Mutating a nanobody against an OmpH family protein

The starting design is a 126-residue nanobody that sits with all three of its binding loops, the CDRs, against a helical surface of a bacterial OmpH family outer membrane protein. Every structure and binding outcome here is computed rather than measured.

Target sequence: MKKLLYFMISLLICSTLSANEIGFIDTELVFQKAKFVQKFRENFSEKEKEFNKLIEKKSKKIEEAIAKKKPEEDIRKMVSKRDEELEPKKQELMQYEMSFRQNFLLNITSTAKKVAEELGIDMVIDKQIVYFGGFDLTDLVIERLNK

Starting nanobody: QVQLVESGGGLVQAGGSLRLSCAASGRTFNINAMGWYRQAPGKQRELVAAITSQGSTIYGDFVKGRFTISRGNAKNTVYLQMNSLSVEDTAVYYCAAATKFSLLGGYQGPEKYDYWGQGTQVTVSS

In silico complex, binder last:
């Protein structure tokens, strides 16, 4: 009886001593260093510049009206009309950036899973919730994303 | 040109509250974001809060939910409600305005702001 109990306790201790390997990723650093993110930033910066030029173009009549000291009510109506005309393009840019951020999270998650599987790591968490320990996968994920 | 005038600063005891106001005048039709920065002696100017023309907000990490930025009905005025003030909040608070469109994250840096007010002193006593 006692020998069987010690054996069963030993089996339980052995199984509970199996370590789950935990990795972590600095998501902000991946966002800074990944080439596909840098390319998105460059392309998005060009789209922002084009939109700001469009704002300037559509604002010329407003600037002229102000210089001619037109009534404030007329100026407010001109601004409202300009903003209404600009809104579809503004929403397009906002949706484009939001969709990219969602795609980034999908790419980092998929890449992190592959890296973790190759290393025998059972779970990957964000660095922001790590107090100590775990395997830093950040550089490997960046390297994999950049190839 | 845009002119920014801050008001509402002053002396307050720790744990108290202040409400800062900033009024924009001049060519305000191109303002895409307004915000508050602060600068304590010997320190760099740091973001307190910003609000876009669409109402999106961003806060500096040190705010920790104590401050709220809001926009007035005319959209040319922004407010900063500051609660639970501590001595570390003592600084000159500057209103800033950006005329370039950018996504909200692009308004964290002071270089994004074209126009600045003269500042209002906030002093928190223990």
């Amino acid at each position: 009886m006692k020998k069987l109990l010690y054996f069963m306790i030993s089996l339980l201790i052995c199984s509970t001593l199996s370590a789950n390997e935990i990795g972590f990723i600095d998501t902000e650093l991946v966002f800074q260093k990944a080439k596909f993110v840098q390319k998105f930033r460059e392309n998005f910066s060009e789209k922002e510049k084009e939109f700001n030029k469009l704002i300037e173009k559509k604002s010329k009549k407003i600037e002229e009206a102000i210089a001619k000291k037109k009534p404030e009510e007329d100026i407010r109506k001109m601004v409202s009309k300009r903003d209404e005309e600009l809104e579809p393009k503004k929403q397009e840019l906002m949706q484009y950036e939001m969709s990219f951020r969602q795609n980034f999270l999908l790419n980092i998650t998929s890449t992190a899973k592959k890296v973790a599987e190759e290393l025998g790591i059972d779970m990957v968490i964000d660095k922001q919730i790590v107090y100590f320990g775990g395997f830093d996968l950040t550089d490997l994920v960046i390297e994999r994303l950049n190839k | 040109q845009v002119q920014l005038v801050e008001s509402g600063g002053g002396l307050v005891q720790a744990g108290g509250s202040l409400r800062l106001s900033c009024a924009a005048s001049g060519r305000t039709f191109n303002i895409n974001a307004m915000g508050w920065y602060r600068q304590a002696p010997g320190k760099q100017r740091e973001l307190v809060a910003a609000i876009t023309s669409q109402g999106s907000t961003i806060y500096g990490d040190f705010v920790k939910g104590r401050f709220t930025i809001s926009r007035g009905n005319a959209k040319n005025t922004v407010y900063l409600q500051m609660n639970s003030l501590s001595v570390e909040d003592t600084a000159v608070y500057y209103c800033a305005a950006a005329t370039k469109f950018s996504l909200l994250g692009g308004y964290q840096g002071p270089e994004k702001y074209d126009y600045w007010g003269q500042g209002t002193q906030v002093t928190v006593s223990s």

Residues are numbered sequentially along each chain, not by an antibody scheme. In CDR1, Arg27 forms a salt bridge with target Glu63, Phe29 rests against target Ile62, Glu63, Ile66 and Val79, and Asn30 hydrogen-bonds to target Ser59 and Arg82. In CDR2, Gln54 hydrogen-bonds to target Glu87. In CDR3, Phe101 lies against target Phe51 and Lys90, and Leu103 against target Phe44, Met94 and Glu97. Each step mutates the template, meaning the best nanobody so far.

The first step, Ser53Phe in CDR2, is predicted to hurt binding. Serine only grazes target Lys90, and with phenylalanine the nanobody cannot be placed reliably. A bulky, nonpolar ring may be a poor neighbour for that lysine's charged tip.

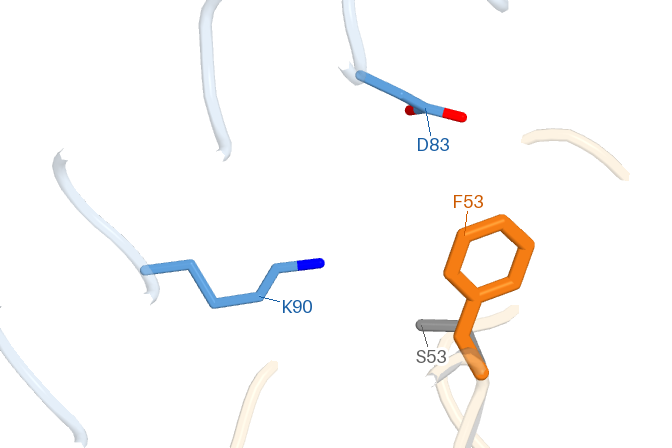
Ser53Phe, with the old side chain in gray, the new one in orange, and target Asp83 and Lys90 in blue. These views use one predicted model apiece and draw its polar contacts as dashes; a bond that most other predictions lack is treated as absent in the text.

Next door, Gln54Tyr is likely a wash. It trades the hydrogen bond to target Glu87 for packing against target Met94, while the nanobody's Phe101 picks up target Leu93. The gains and the loss seem to cancel, and the template stays.

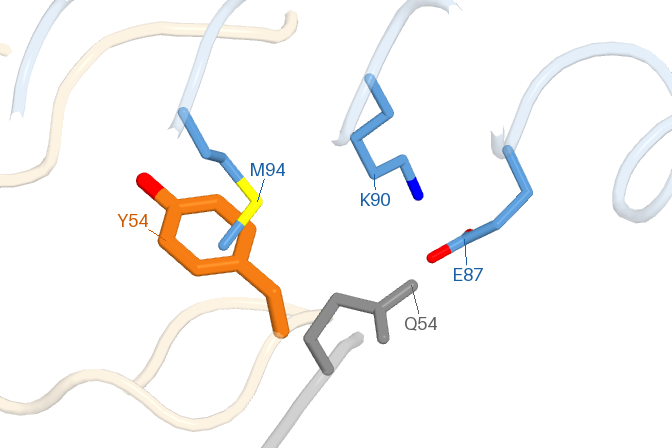
Gln54Tyr beside target Glu87, Lys90 and Met94.

Phe101Ile, in CDR3, greatly weakens predicted binding. Phenylalanine contacts target Phe51 and Lys90 while its backbone hydrogen-bonds to target Asn52, but the variant has no dependable pose. Isoleucine is also hydrophobic, so the ring's reach and flat shape probably matter.

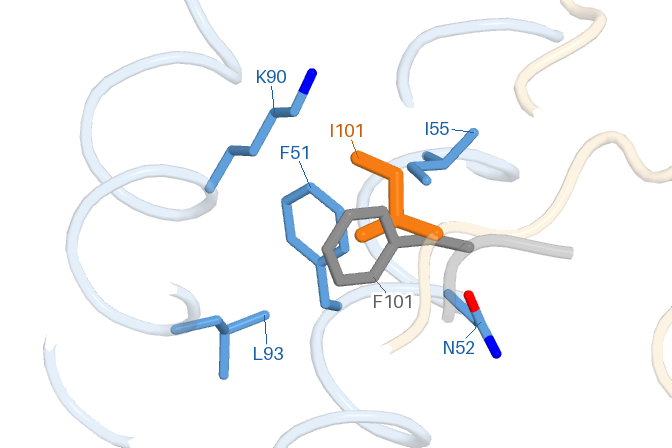
Phe101Ile among target Phe51, Asn52, Ile55, Lys90 and Leu93.

When Ser102Asn and Leu103Asp are introduced together in CDR3, the modelled complex is far weaker, and its arrangement is uncertain. Aspartate would bring a negative charge near target Glu48 and Glu97, which leucine contacts. Repulsion is plausible, though the two mutations cannot be separated.

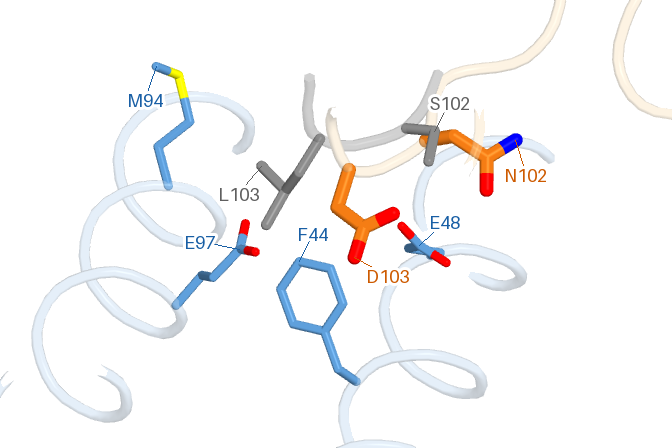
Ser102Asn and Leu103Asp with target Phe44, Glu48, Met94 and Glu97.

For Ser102Tyr, the predicted binding outlook is positive, and this variant becomes the template. Tyrosine only brushes target Glu48, as serine does. The gains appear elsewhere, with Gln54 reaching target Met94 and Phe101 reaching target Leu93, so the larger residue may help by shifting how the loops sit.

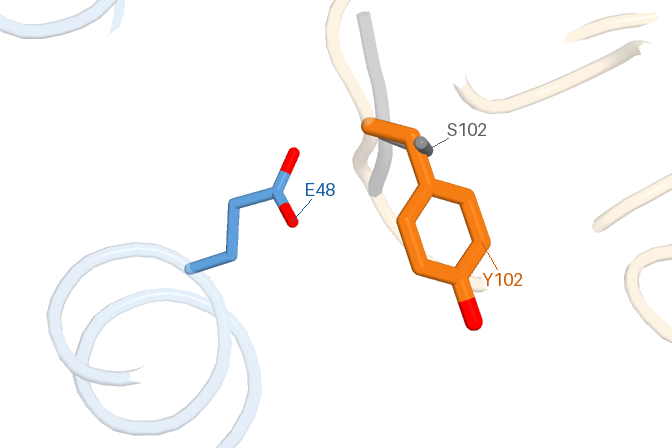
Ser102Tyr beside target Glu48.

Binding after Phe101Glu is predicted to be far weaker, with no trustworthy pose. The ring it removes lies against target Phe51, Lys90 and Leu93. Despite the lysine, this patch is probably too oily to accommodate a carboxylate.

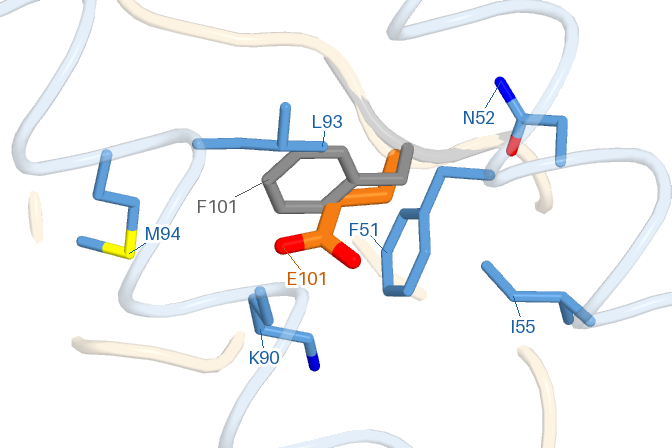
Phe101Glu laid onto the template's pose, near target Phe51, Lys90 and Leu93.

The Leu103Lys change is neutral for predicted binding and is not kept. Lysine loses target Met94 but retains the packing against target Phe44 and Glu97 and the backbone hydrogen bond to target Glu48. Its long hydrocarbon stem seems to stand in for leucine, and no salt bridge appears.

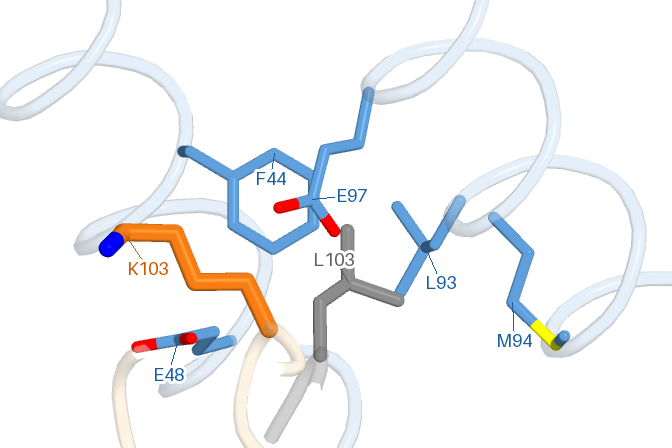
Leu103Lys with target Phe44, Glu48, Met94 and Glu97.

Phe101His with Tyr102Phe is likely a setback. Histidine holds on to target Phe51 and Lys90 but loses Leu93, and residue 102 still just skims target Glu48. Gln54 also slips off target Lys90 and Met94, and Leu103 off target Glu97. Either the smaller, more polar ring or the missing hydroxyl could underlie this loosening.

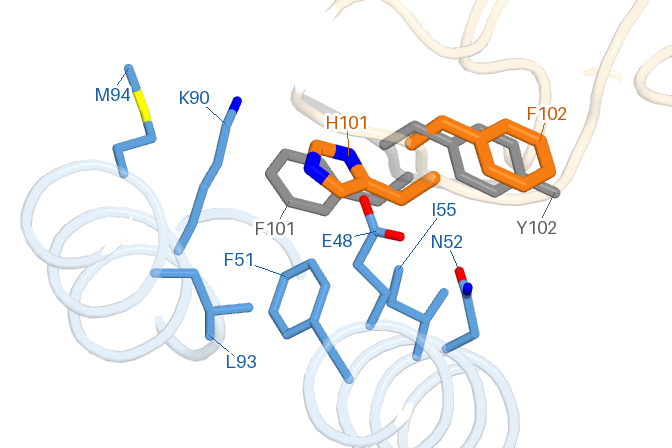
Phe101His and Tyr102Phe with target Glu48, Phe51, Lys90 and Leu93.

Pairing Phe29Tyr in CDR1 with Tyr102Asn sharply weakens computed binding, leaving no reliable complex to inspect. One mutation adds a hydroxyl by the target's nonpolar Ile62, Ile66 and Val79, and the other removes the tyrosine that helped earlier. Either or both could be responsible.

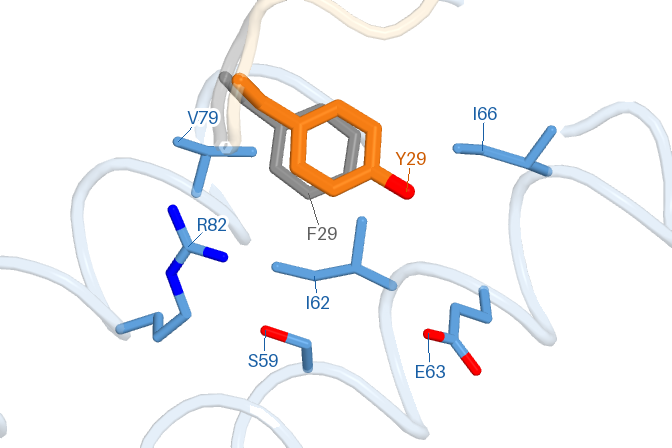
Phe29Tyr among target Ile62, Glu63, Ile66, Val79 and Arg82.

When Phe101Ile is introduced again, now alongside Tyr102, the predicted complex is once more far weaker and has no settled pose. The neighbouring tyrosine apparently cannot make up for losing the ring against target Phe51, Lys90 and Leu93.

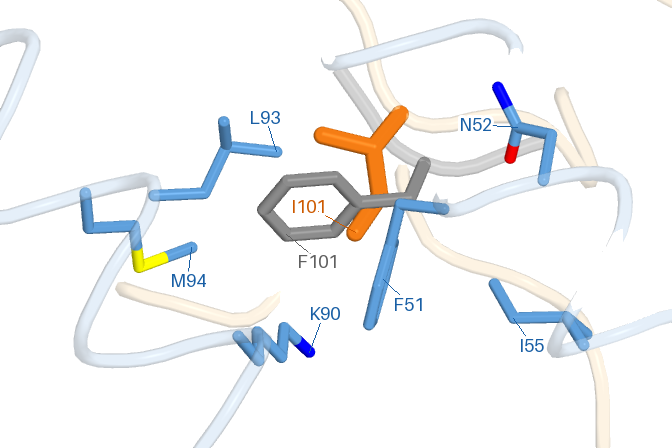
Phe101Ile with target Phe51, Lys90, Leu93 and Met94.

The computed outlook for Tyr102Pro is strongly negative, and the nanobody's placement becomes uncertain. Tyrosine has only a glancing contact with target Glu48, which hardly explains the loss. Proline restricts the backbone, so it may distort the loop where both flanking residues make backbone hydrogen bonds to the target.

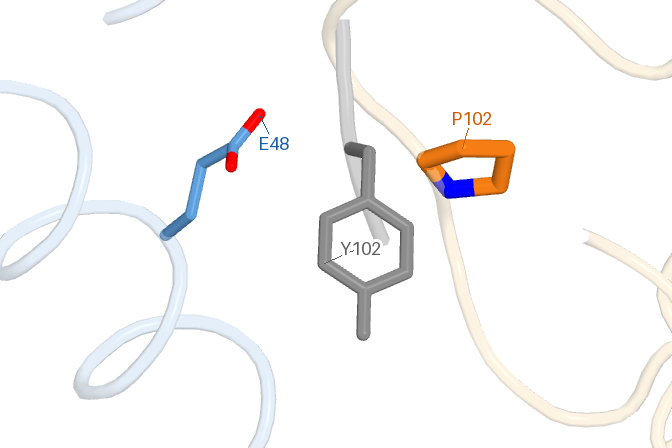
Tyr102Pro beside target Glu48.

Binding after Phe101Val and Leu103Gln is expected to be much weaker, and no convincing pose emerges. The pair replaces the side chains that cover target Phe51 and Phe44. Valine may fall short as isoleucine does, but glutamine's share is unknown.

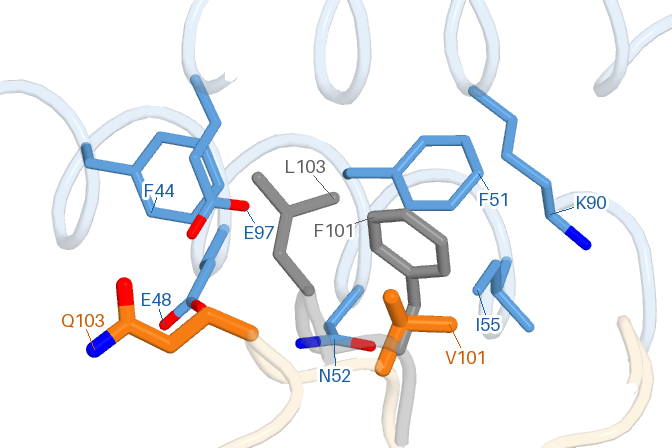
Phe101Val and Leu103Gln with target Phe44, Phe51, Lys90 and Glu97.

The Lys100Asn change in CDR3 badly hurts predicted binding. Lysine leans on target Asn52, while the asparagine variant cannot be positioned with confidence. That contact alone does not explain so large a drop, and lysine's length or charge may also support the loop.

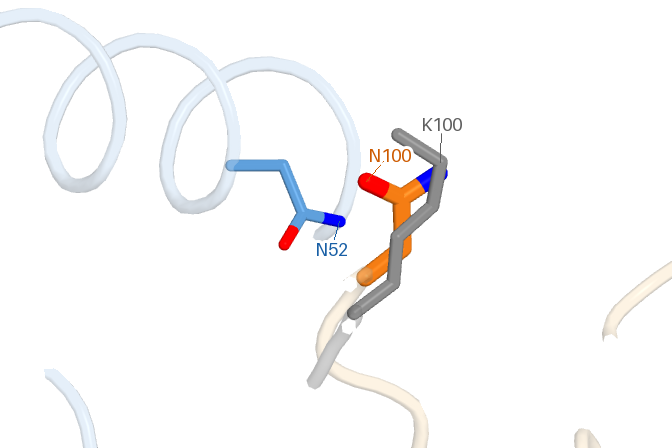
Lys100Asn beside target Asn52.

Asn32Gln in CDR1 with Ser53Asp in CDR2 is likely a large improvement, and both join the template. The old residues scarcely reach target Lys90. Now the longer glutamine hydrogen-bonds to it and the negative aspartate forms a salt bridge with it. Gln54 also gains a hydrogen bond to target Gln91, and Leu104 a backbone one to target Glu97. Giving the lysine polar partners plausibly drives the gain, though neither mutation can take the credit alone.

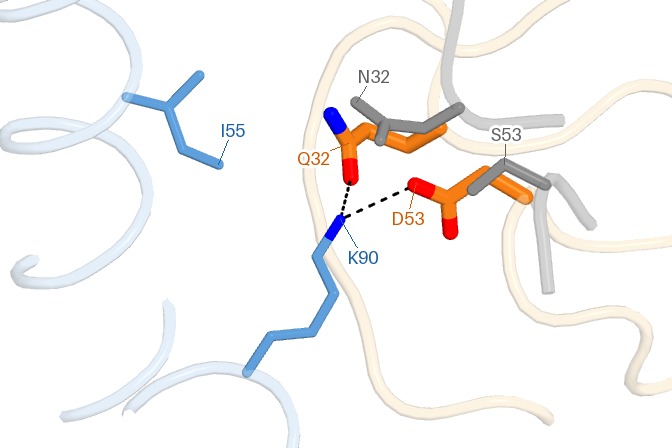
Asn32Gln and Ser53Asp with target Ile55 and Lys90.

Leu103Ser strengthens predicted binding and is carried forward too. In the template, leucine touches target Phe40, Phe44 and Glu97. Serine keeps only Phe44, along with the backbone hydrogen bond to target Glu48, so the contacts do not explain the gain. A small, uncharged polar residue may simply sit more easily near the target's glutamates.

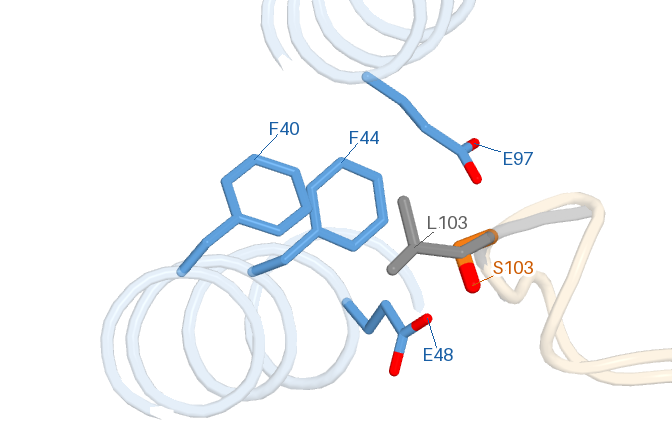
Leu103Ser with target Phe40, Phe44, Glu48 and Glu97.

When Phe29Tyr and Asn30Gln are introduced in CDR1, the modelled complex is about as tight as before, and the template stays. Tyrosine keeps the hydrophobic patch and adds packing against target Arg82. Glutamine gives up the hydrogen bonds to target Ser59 and Arg82, and Arg27 loses its salt bridge to target Glu63. The new packing may offset those losses.

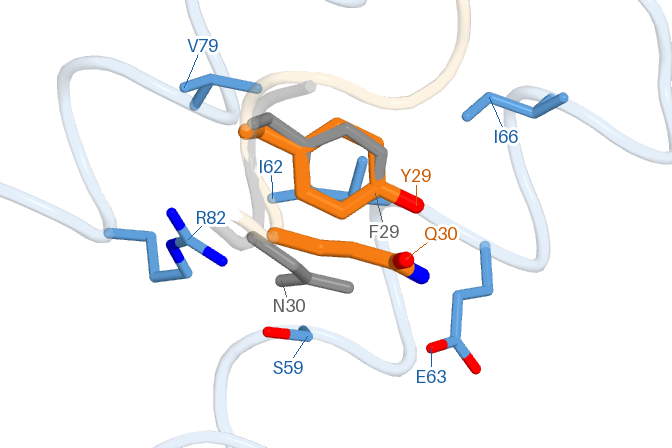
Phe29Tyr and Asn30Gln with target Ser59, Ile62, Glu63 and Arg82.

For Phe101Leu, the predicted outlook is strongly negative. Leucine keeps target Phe51 and the backbone bond to target Asn52, but loses the ring's contacts with target Phe44, Lys90 and Leu93. The hydrogen bonds from Gln54 to target Gln91 and from Leu104 to target Glu97 also vanish, suggesting that the ring helps seat both loops.

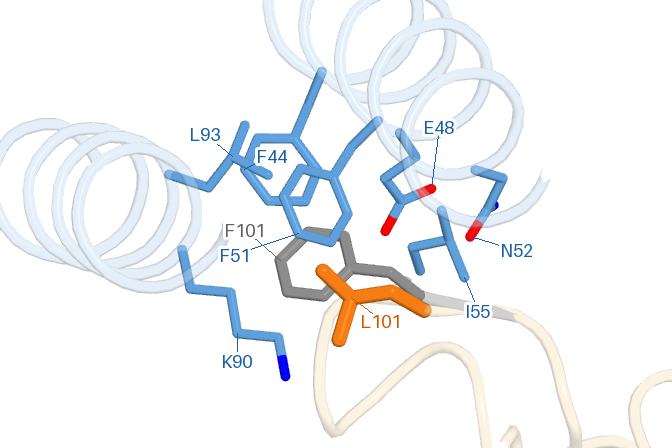
Phe101Leu among target Phe44, Phe51, Asn52, Lys90 and Leu93.

Binding after Lys100Gln and Phe101Asp is predicted to be far weaker, with no credible pose. The pair removes a positive charge beside target Asn52 and puts a negative one where the ring meets a largely nonpolar patch. Both positions have already proved sensitive, so both may contribute.

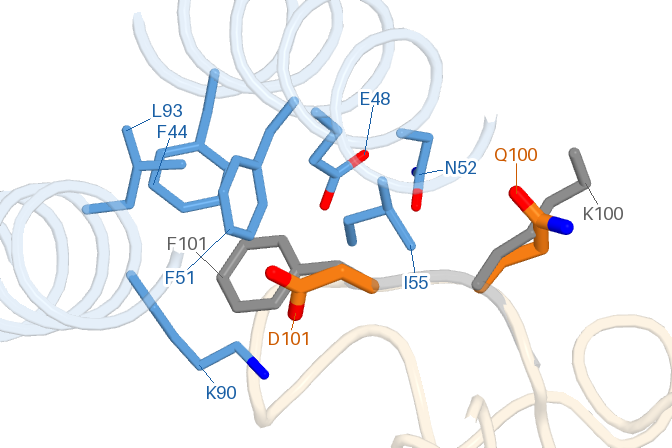
Lys100Gln and Phe101Asp laid onto the template's pose, near target Phe44, Phe51, Asn52 and Lys90.

The best design of the series carries Asn32Gln, Ser53Asp, Ser102Tyr and Leu103Ser. Its predicted binding is far better than the start's, and its interface is modelled with confidence.

Final nanobody: QVQLVESGGGLVQAGGSLRLSCAASGRTFNIQAMGWYRQAPGKQRELVAAITDQGSTIYGDFVKGRFTISRGNAKNTVYLQMNSLSVEDTAVYYCAAATKFYSLGGYQGPEKYDYWGQGTQVTVSS

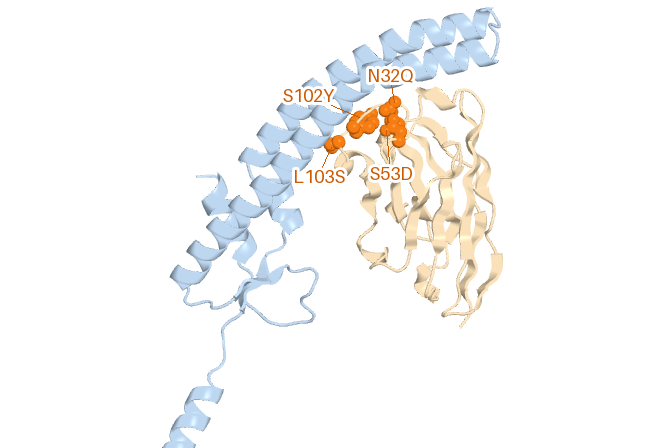
The whole final complex, with the target in pale blue, the nanobody in pale orange and the side chains that differ from the start as orange spheres.

Against this target, the predictions favor a binder built around Phe101, whose ring lies against target Phe44, Phe51, Lys90 and Leu93. They favor lysine at 100 and tyrosine at 102 on either side of it. Position 103 is more forgiving: leucine, lysine and serine all keep the backbone bond to target Glu48, and serine fares best. Around target Lys90, they favor Gln32 and Asp53 as a pair, with Gln54 bonding to target Glu87 and Gln91. In CDR1, an aromatic residue at 29 covers target Ile62, Ile66 and Val79, flanked by polar contacts from Arg27 and Asn30.

The predictions argue against aliphatic or acidic replacements for Phe101, asparagine at 100, proline at 102 and phenylalanine at 53. Histidine at 101, asparagine at 102 and aspartate or glutamine at 103 also appear in poorer variants, but only alongside other mutations, so the case against them is less certain.